User: The target is the enamine deaminase RidA from Bradyrhizobium.

Target sequence: MVKRILPYEGLLHEVVEHAGVLYIGGIVPEDTSQDMSGQANDVLGQLSRLLDTLGSDMANVLQVTIFMTDLSEKAAFNAAWKAHFAGAHLPARAAVGVADLGPDVKLEMTAIAARVGAA

Starting minibinder sequence: GEEFTLENGDSYSAAVHIKPLDPDHVRVAVAVRDKKAKGGGRRRRLKYRTLRISKDDSPEDVVEFLLEHFGSRDEKLRELLARVIDLALEILS

Predicted complex (target, then binder):
């Protein structure tokens, strides 16, 4: 059964679950006044809290795609990234440059995670 | 831990994870969506709170604490959060 969680404006759900897998929609920073380090910590913190409400955690993240408007800031992003994942639990990852993510948004992130206790 | 999704008509939705910590305490992680709030394009309007609840805590006091954290006194949000806290305390009992 497909479970659809946290509907948004008739356009999407923040999370879709199937067979113990959580497909997480794009996460953008709440506070876009921050530099890349601040926006990255914001987004990664949001992911962690969202996973917690879904019965998962950062150790169960399977795949992450990060969209950035300026890849020259990737080192700052990577530093925040390493602070949020134990080395043994690093997920599959791609970081991709894009032209625009809206006003003052430096990154957007999508994720796929396993729910804890799923077979 | 147990996961729940809750709805309050066309106003709010929530995702909730409730995890017993010991016989007297439970951890509640909640994400709340205001279904009618407008945001910039694809920007999320989720608000998150994690808290530790004792079996001896007043459910009303916990709900009030959450309402202050979310910055809203909306009665439909109060009703939804009251359901979350009731679930958490029921899991302890």
């Amino acid at each position: 059964m497909v479970k659809r969680i946290l509907p948004y404006e008739g356009l999407l759900h923040e999370v879709v679950e199937h067979a113990g897998v959580l497909y997480i929609g794009g996460i953008v920073p709440e506070d876009t006044s921050q530099d890349m380090s601040g926006q990255a910590n914001d987004v990664l913190g949001q992911l962690s809290r969202l996973l917690d409400t879904l019965g998962s955690d950062m150790a169960n993240v399977l795949q992450v795609t990060i969209f950035m408007t300026d890849l020259s800031e990737k080192a700052a992003f990577n530093a925040a990234w390493k602070a949020h994942f134990a080395g043994a639990h690093l997920p599959a990852r791609a970081a991709v440059g894009v032209a625009d993510l809206g006003p003052d948004v430096k990154l957007e992130m999508t994720a796929i995670a396993a729910r804890v206790g799923a077979a | 831990g147990e996961e729940f999704t809750l709805e309050n008509g066309d106003s709010y939705s929530a995702a909730v994870h409730i995890k017993p910590l010991d016989p007297d305490h439970v951890r509640v992680a909640v994400a709340v969506r205001d279904k009618k709030a407008k945001g910039g394009g694809r920007r999320r309007r989720l608000k998150y709170r994690t808290l530790r609840i004792s079996k001896d805590d007043s459910p009303e006091d916990v709900v009030e604490f959450l309402l202050e954290h979310f910055g809203s006194r909306d009665e439909k949000l109060r009703e939804l959060l009251a359901r979350v806290i009731d679930l958490a305390l029921e899991i302890l009992s």

All structures and outcomes here are computed predictions of the binding interface, not measurements.

The first trial changes the binder's E to I at position 3, K to R at 35 and R to Q at 44. How does that affect complex formation?

Advisor: It is predicted to be essentially unaffected, so the starting design remains the baseline. On the first strand, I3 gives up E3's salt bridge with target R115 but packs against R115 and L54, and its backbone hydrogen-bonds to target K3. In the binder's loop, Q44 meets target Y8, while R35 finds no lasting partner. Binder H17 loses its hydrogen bond to the target's D52 backbone, so gains and losses may cancel.

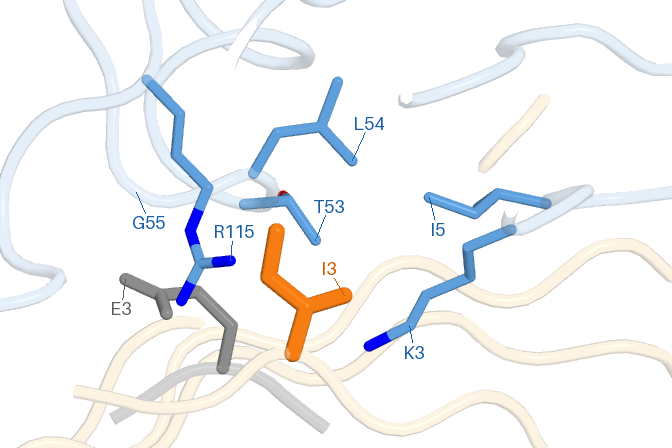
E to I at position 3 near target K3, L54 and R115, with the old side chain gray, the new one orange and target residues blue. Dashes in these pictures mark polar contacts in a single prediction; a bond that most other predictions lack is treated as absent in the text.

User: With E to D at position 3, R to H at 43 and L to Q at 46, does the binder hold on as well?

Advisor: No, its predicted hold is far weaker, and no reliable bound arrangement emerges. The shorter D3 might not reach target R115, and polar Q46 replaces a leucine that lay against target L6 and E14. Neither explanation is tested separately.

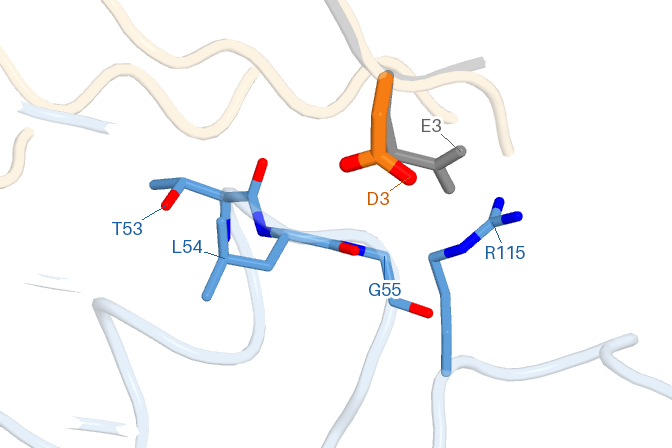
E to D at position 3, overlaid on the baseline pose near target L54, G55 and R115.

User: Does the binder gain or lose affinity with E to D at position 3, A to K at 14 and A to M at 37?

Advisor: It loses predicted affinity, and its placement becomes uncertain. Binder A14, on the second strand, only grazed target L6, and A37 had no steady partner. D3 is shared with the previous trial, which makes it suspect without proving it responsible.

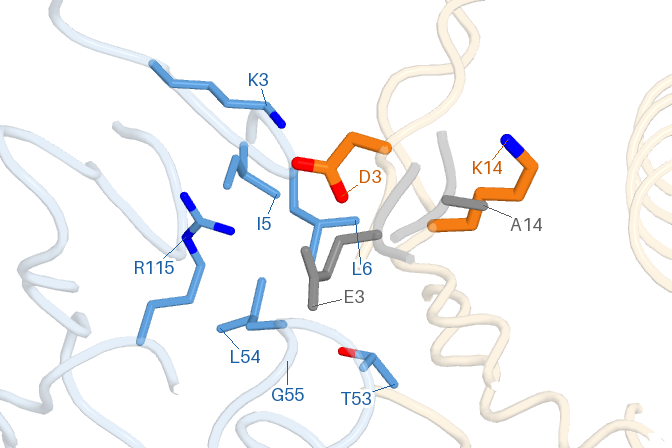
Substitutions at positions 3 and 14, overlaid on the baseline pose near target I5, L6 and R115.

User: Does R to E at position 83 make a weaker or stronger partner?

Advisor: Neither, by prediction, and the baseline stays. This position, on the binder's second helix, makes no consistent target contact with either charge, which probably explains the indifference.

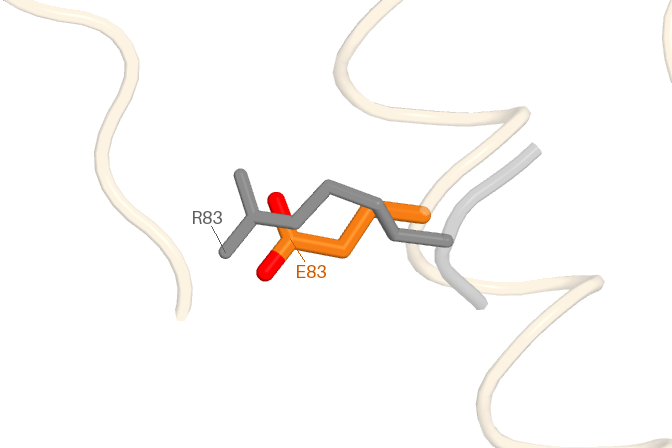
R to E at position 83, with no target residue close enough to draw.

User: With H to K at position 17, does it bind less well than the baseline?

Advisor: Yes, it is predicted to bind far less well, with no dependable pose. On the second strand, H17 rested on target T53 and G55 and hydrogen-bonded to the D52 backbone. That bond vanished without net harm in the first trial, so the likelier trouble is a flexible, charged chain replacing a flat ring.

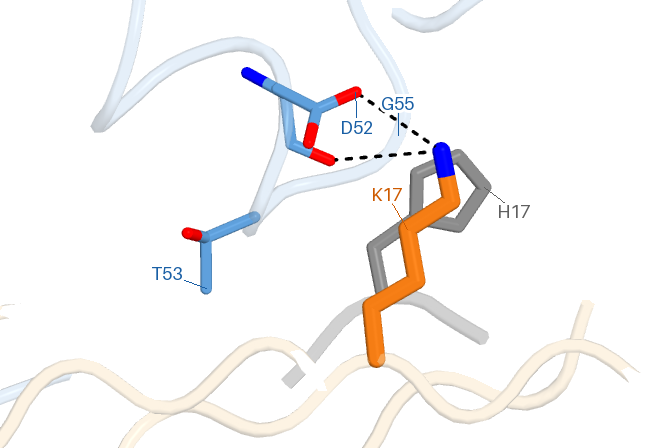
H to K at position 17 beside target D52, T53 and G55.

User: Do A to Y at position 31, R to V at 33 and R to H at 44 improve complementarity?

Advisor: No, modelled binding is much worse, and the complex is poorly defined. On the third strand, A31 sat against target T53, where tyrosine may not fit. Valine also cannot reproduce R33's salt bridge with target E14. The individual costs remain unresolved.

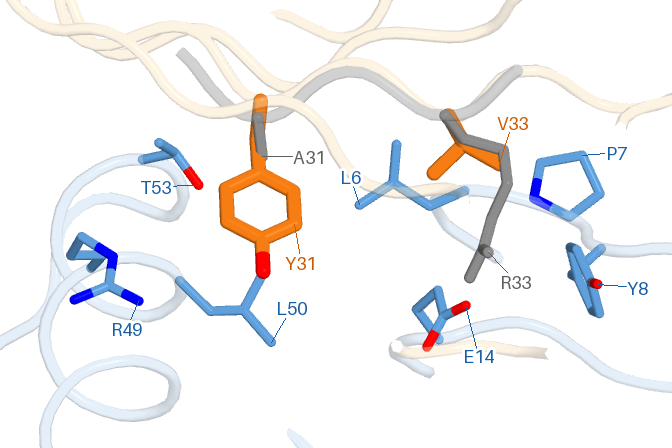
Substitutions at positions 31 and 33 near target Y8, E14 and T53.

User: What does R to Q at position 43 do to complex formation?

Advisor: It is predicted to favor it, and this variant becomes the baseline. R43 merely brushed target V28 and P103. Q43 hydrogen-bonds to the target's P29 backbone and lies against E30, while binder R44 gains contact with target Y8. A shorter, neutral amide seems well matched to this loop's exposed backbone.

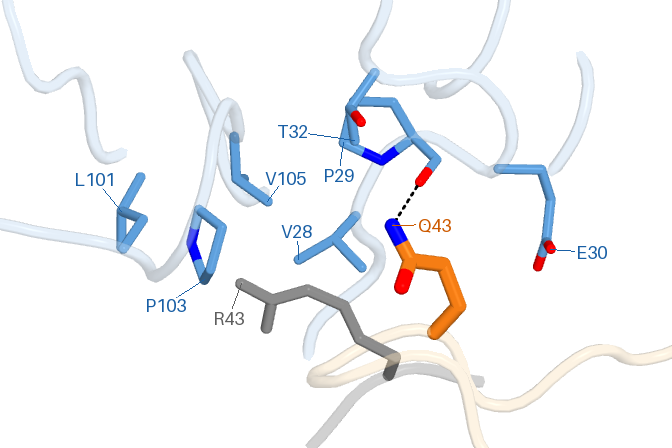
R to Q at position 43 near target V28, P29, E30 and P103.

User: Does it hold on as well with E to D at position 7, H to Y at 17 and Q to R at 43?

Advisor: No, the computed hold is far poorer, with no trustworthy pose. The variant removes Q43's helpful amide and replaces the histidine lying on target T53 and G55. Binder E7 hardly reached target P7. How the loss divides among them is unknown.

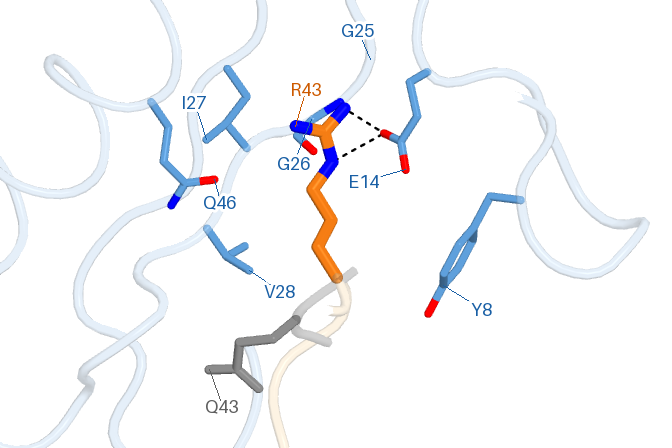
Q to R at position 43 near target Y8, E14 and V28.

User: Is affinity gained or lost with A to V at position 15?

Advisor: Predicted affinity is lost. On the second strand, V15 adds target I5 to alanine's contact with L6, but binder T5 loses I5. Binder E3 also leaves target L54 and G55 and approaches the like-charged target E17. The extra bulk may displace the neighboring strand.

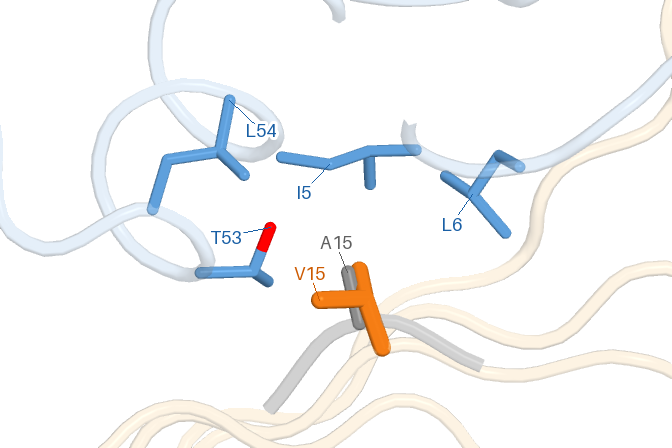
A to V at position 15 beside target I5, L6 and L54.

User: Do A to Q at position 15, R to K at 27 and A to T at 31 make a weaker or stronger partner?

Advisor: A far weaker one in the prediction, which settles on no convincing arrangement. Larger, polar side chains replace the alanines against target L6 and T53, and lysine may not reproduce R27's salt bridge with target D52. Any of these could contribute.

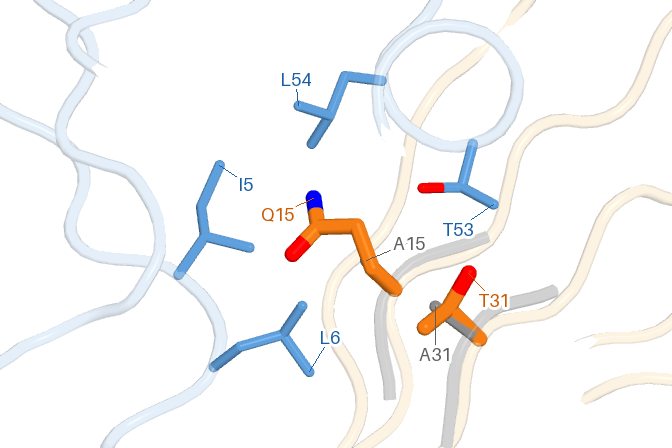
Substitutions at positions 15 and 31, overlaid on the baseline pose near target L6 and T53.

User: With E to M at position 3, does it bind less well than the baseline?

Advisor: No, predicted binding is about equal, and the baseline is kept. M3 lies on the hydrophobic target residues I5 and L54, perhaps offsetting the loss of both E3's salt bridge with target R115 and H17's hydrogen bond to target D52.

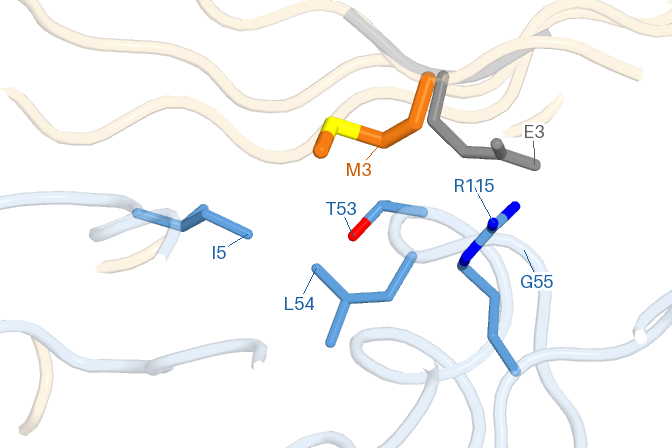
E to M at position 3 near target I5, L54 and R115.

User: Do E to M at position 3, Q to R at 43 and Y to F at 48 improve complementarity?

Advisor: No, computed binding hardly changes, so none is carried forward. M3 contacts target K3, I5 and L54, while R43 loses glutamine's hydrogen bond to target P29. On the fourth strand, F48 rests on target R49 and L50 as tyrosine did, suggesting the hydroxyl is dispensable.

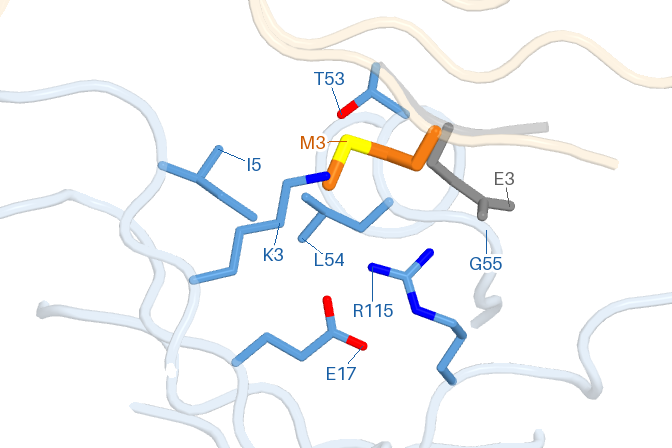
E to M at position 3 near target K3, I5 and L54.

User: How do T to K at position 5, R to G at 44 and R to L at 45 affect complex formation?

Advisor: It is predicted to be strongly disfavored, leaving no credible pose. In the baseline, R44 packs against target Y8, L12 and E14, pairs with E14's charge and hydrogen-bonds to the G26 backbone. R45 forms a salt bridge with target E30. Removing both charges from this acidic region is plausibly costly, though K5 could also disturb the contact with target I5.

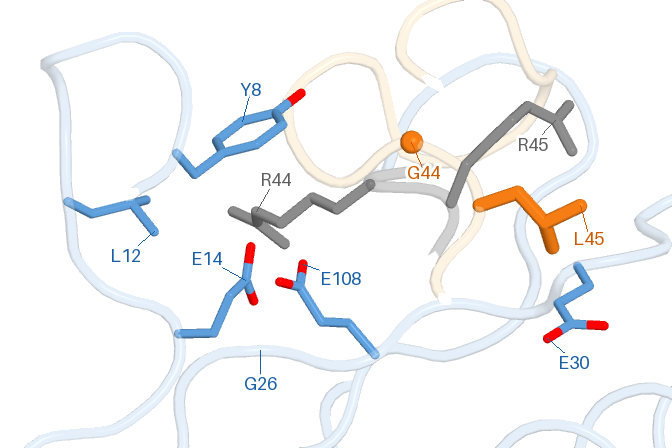
Substitutions at positions 44 and 45 near target Y8, E14 and E30.

User: Does the binder hold on as well with R to K at position 27, A to V at 31 and R to H at 44?

Advisor: No, it is expected to hold far less well, and its position is unresolved. Histidine lacks R44's reach and dependable charge for target E14, V31 may crowd target T53, and K27 may pair less well with target D52. No single cause is isolated.

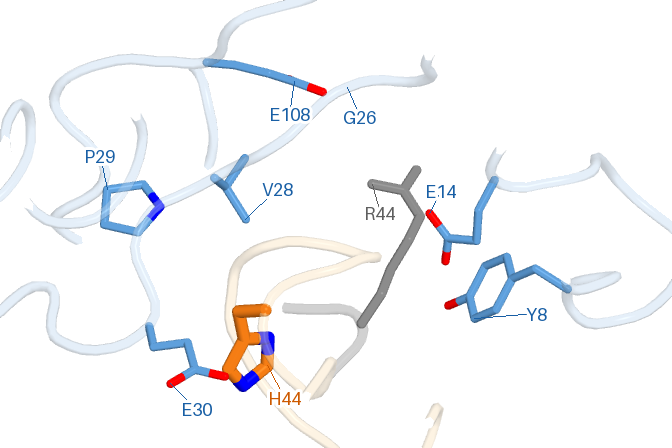
R to H at position 44 near target Y8, E14 and G26.

User: Does K to Y at position 35 gain or lose affinity?

Advisor: It loses affinity in the model. Y35 hydrogen-bonds to the backbone of target P7, which lysine only skimmed, and binder F4, L6 and N8 gain contacts. But binder E3 loses its packing on target L54 and G55 and its salt bridge with R115. The first strand apparently shifts, at a net cost.

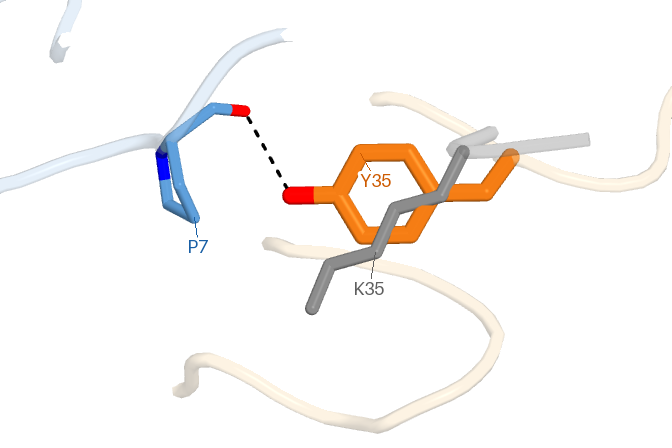
K to Y at position 35 beside target P7.

User: Is the partner weaker or stronger with A to V at position 15, H to Y at 17 and Q to R at 43?

Advisor: Much weaker, the prediction suggests, with no well-defined complex. V15 was already unfavorable alone, and R43 gives up the amide that bonded to target P29. The effect of Y17 beside target T53 cannot be separated from theirs.

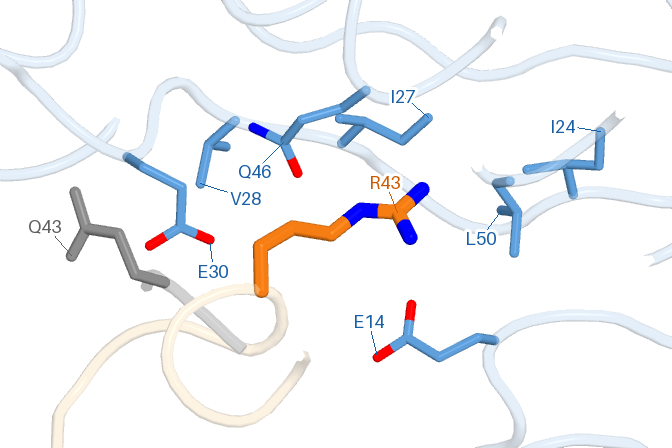
Q to R at position 43, overlaid on the baseline pose near target E14, V28 and E30.

User: With S to A at position 13, L to I at 46 and Y to F at 48, does it bind less well than the baseline?

Advisor: No, it is predicted to bind better, and all three enter the baseline. On the second strand, A13 settles against target L6 and P7, which serine scarcely reached. F48 adds target Q46 to R49 and L50. I46 keeps target E14 but loses L6, and R44 loses target Y8. Shedding hydroxyls may suit these largely nonpolar contacts, but the credit is shared.

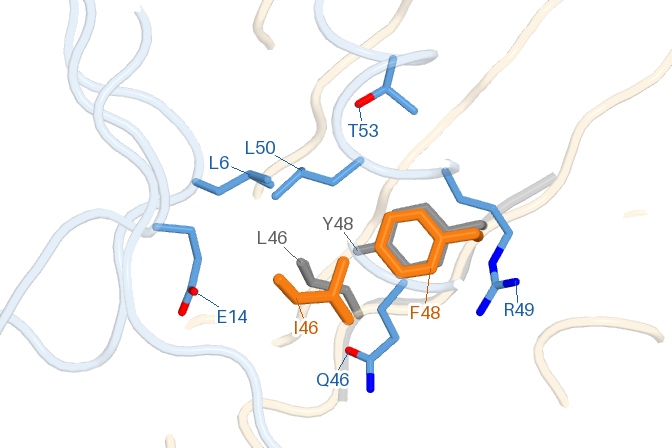
Substitutions at positions 46 and 48 near target E14, Q46, R49 and L50.

User: On this baseline, does A to V at position 15 improve complementarity?

Advisor: No, predicted binding worsens. V15 touches target I5, L6, T53 and L54, yet binder E3 again leaves target L54 and G55. It gains a salt bridge with target K3 but sits near the acidic target E17. Valine's cost may therefore depend on what occupies binder position 3.

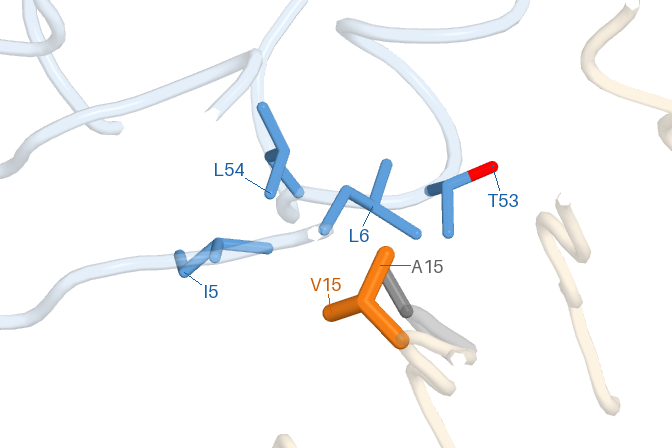
A to V at position 15 beside target I5, L6, T53 and L54.

User: What do E to M at position 3, A to V at 15 and H to Y at 17 do to complex formation?

Advisor: They are predicted to favor it, and all three are kept. M3 lies against target K3, I5 and L54, and V15 against I5 and L6. Y17 covers target T53 and G55 without histidine's hydrogen bond, and R44 regains target Y8. Uncharged methionine plausibly avoids the repulsion from target E17 that accompanied valine before, though no variant isolates that pairing.

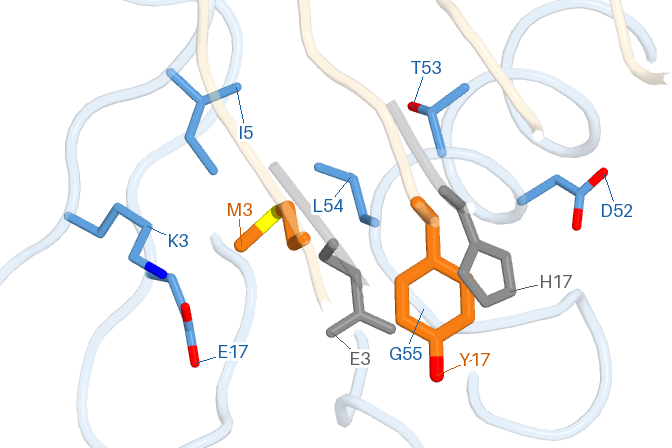
Substitutions at positions 3 and 17 near target I5, E17, T53 and L54.

User: Which design is best overall, and what does this target want?

Advisor: That last variant is best, with a confidently modelled interface and far better predicted binding than the start.

Final sequence: GEMFTLENGDSYAAVVYIKPLDPDHVRVAVAVRDKKAKGGGRQRRIKFRTLRISKDDSPEDVVEFLLEHFGSRDEKLRELLARVIDLALEILS

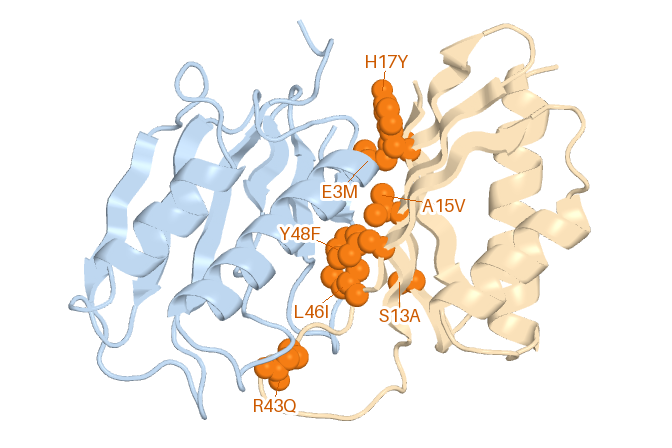
The final complex, with the target pale blue, the binder pale orange and side chains that differ from the start as orange spheres.

The predictions favor nonpolar packing on target I5, L6, P7 and L54 from binder M3, A13 and V15, and aromatic rings at binder positions 17 and 48, against target T53 and L50 respectively. Small alanines remain at 29 and 31 beside target T53; every variant enlarging 31 fares much worse, though always with other substitutions.

Around the target's acidic residues, they favor keeping the binder's arginines: R27 for D52, R33 and R44 for E14, and R42 for E108. Position 43 prefers a neutral glutamine that can bond to the target's P29 backbone, the only gain traced to a single substitution.

They argue against lysine at 17, tyrosine at 35, valine at 15 while position 3 is glutamate and, less certainly, aspartate at 3 or stripping the loop of R44 and R45. Neighboring positions are best judged together, since an added contact can cost others nearby.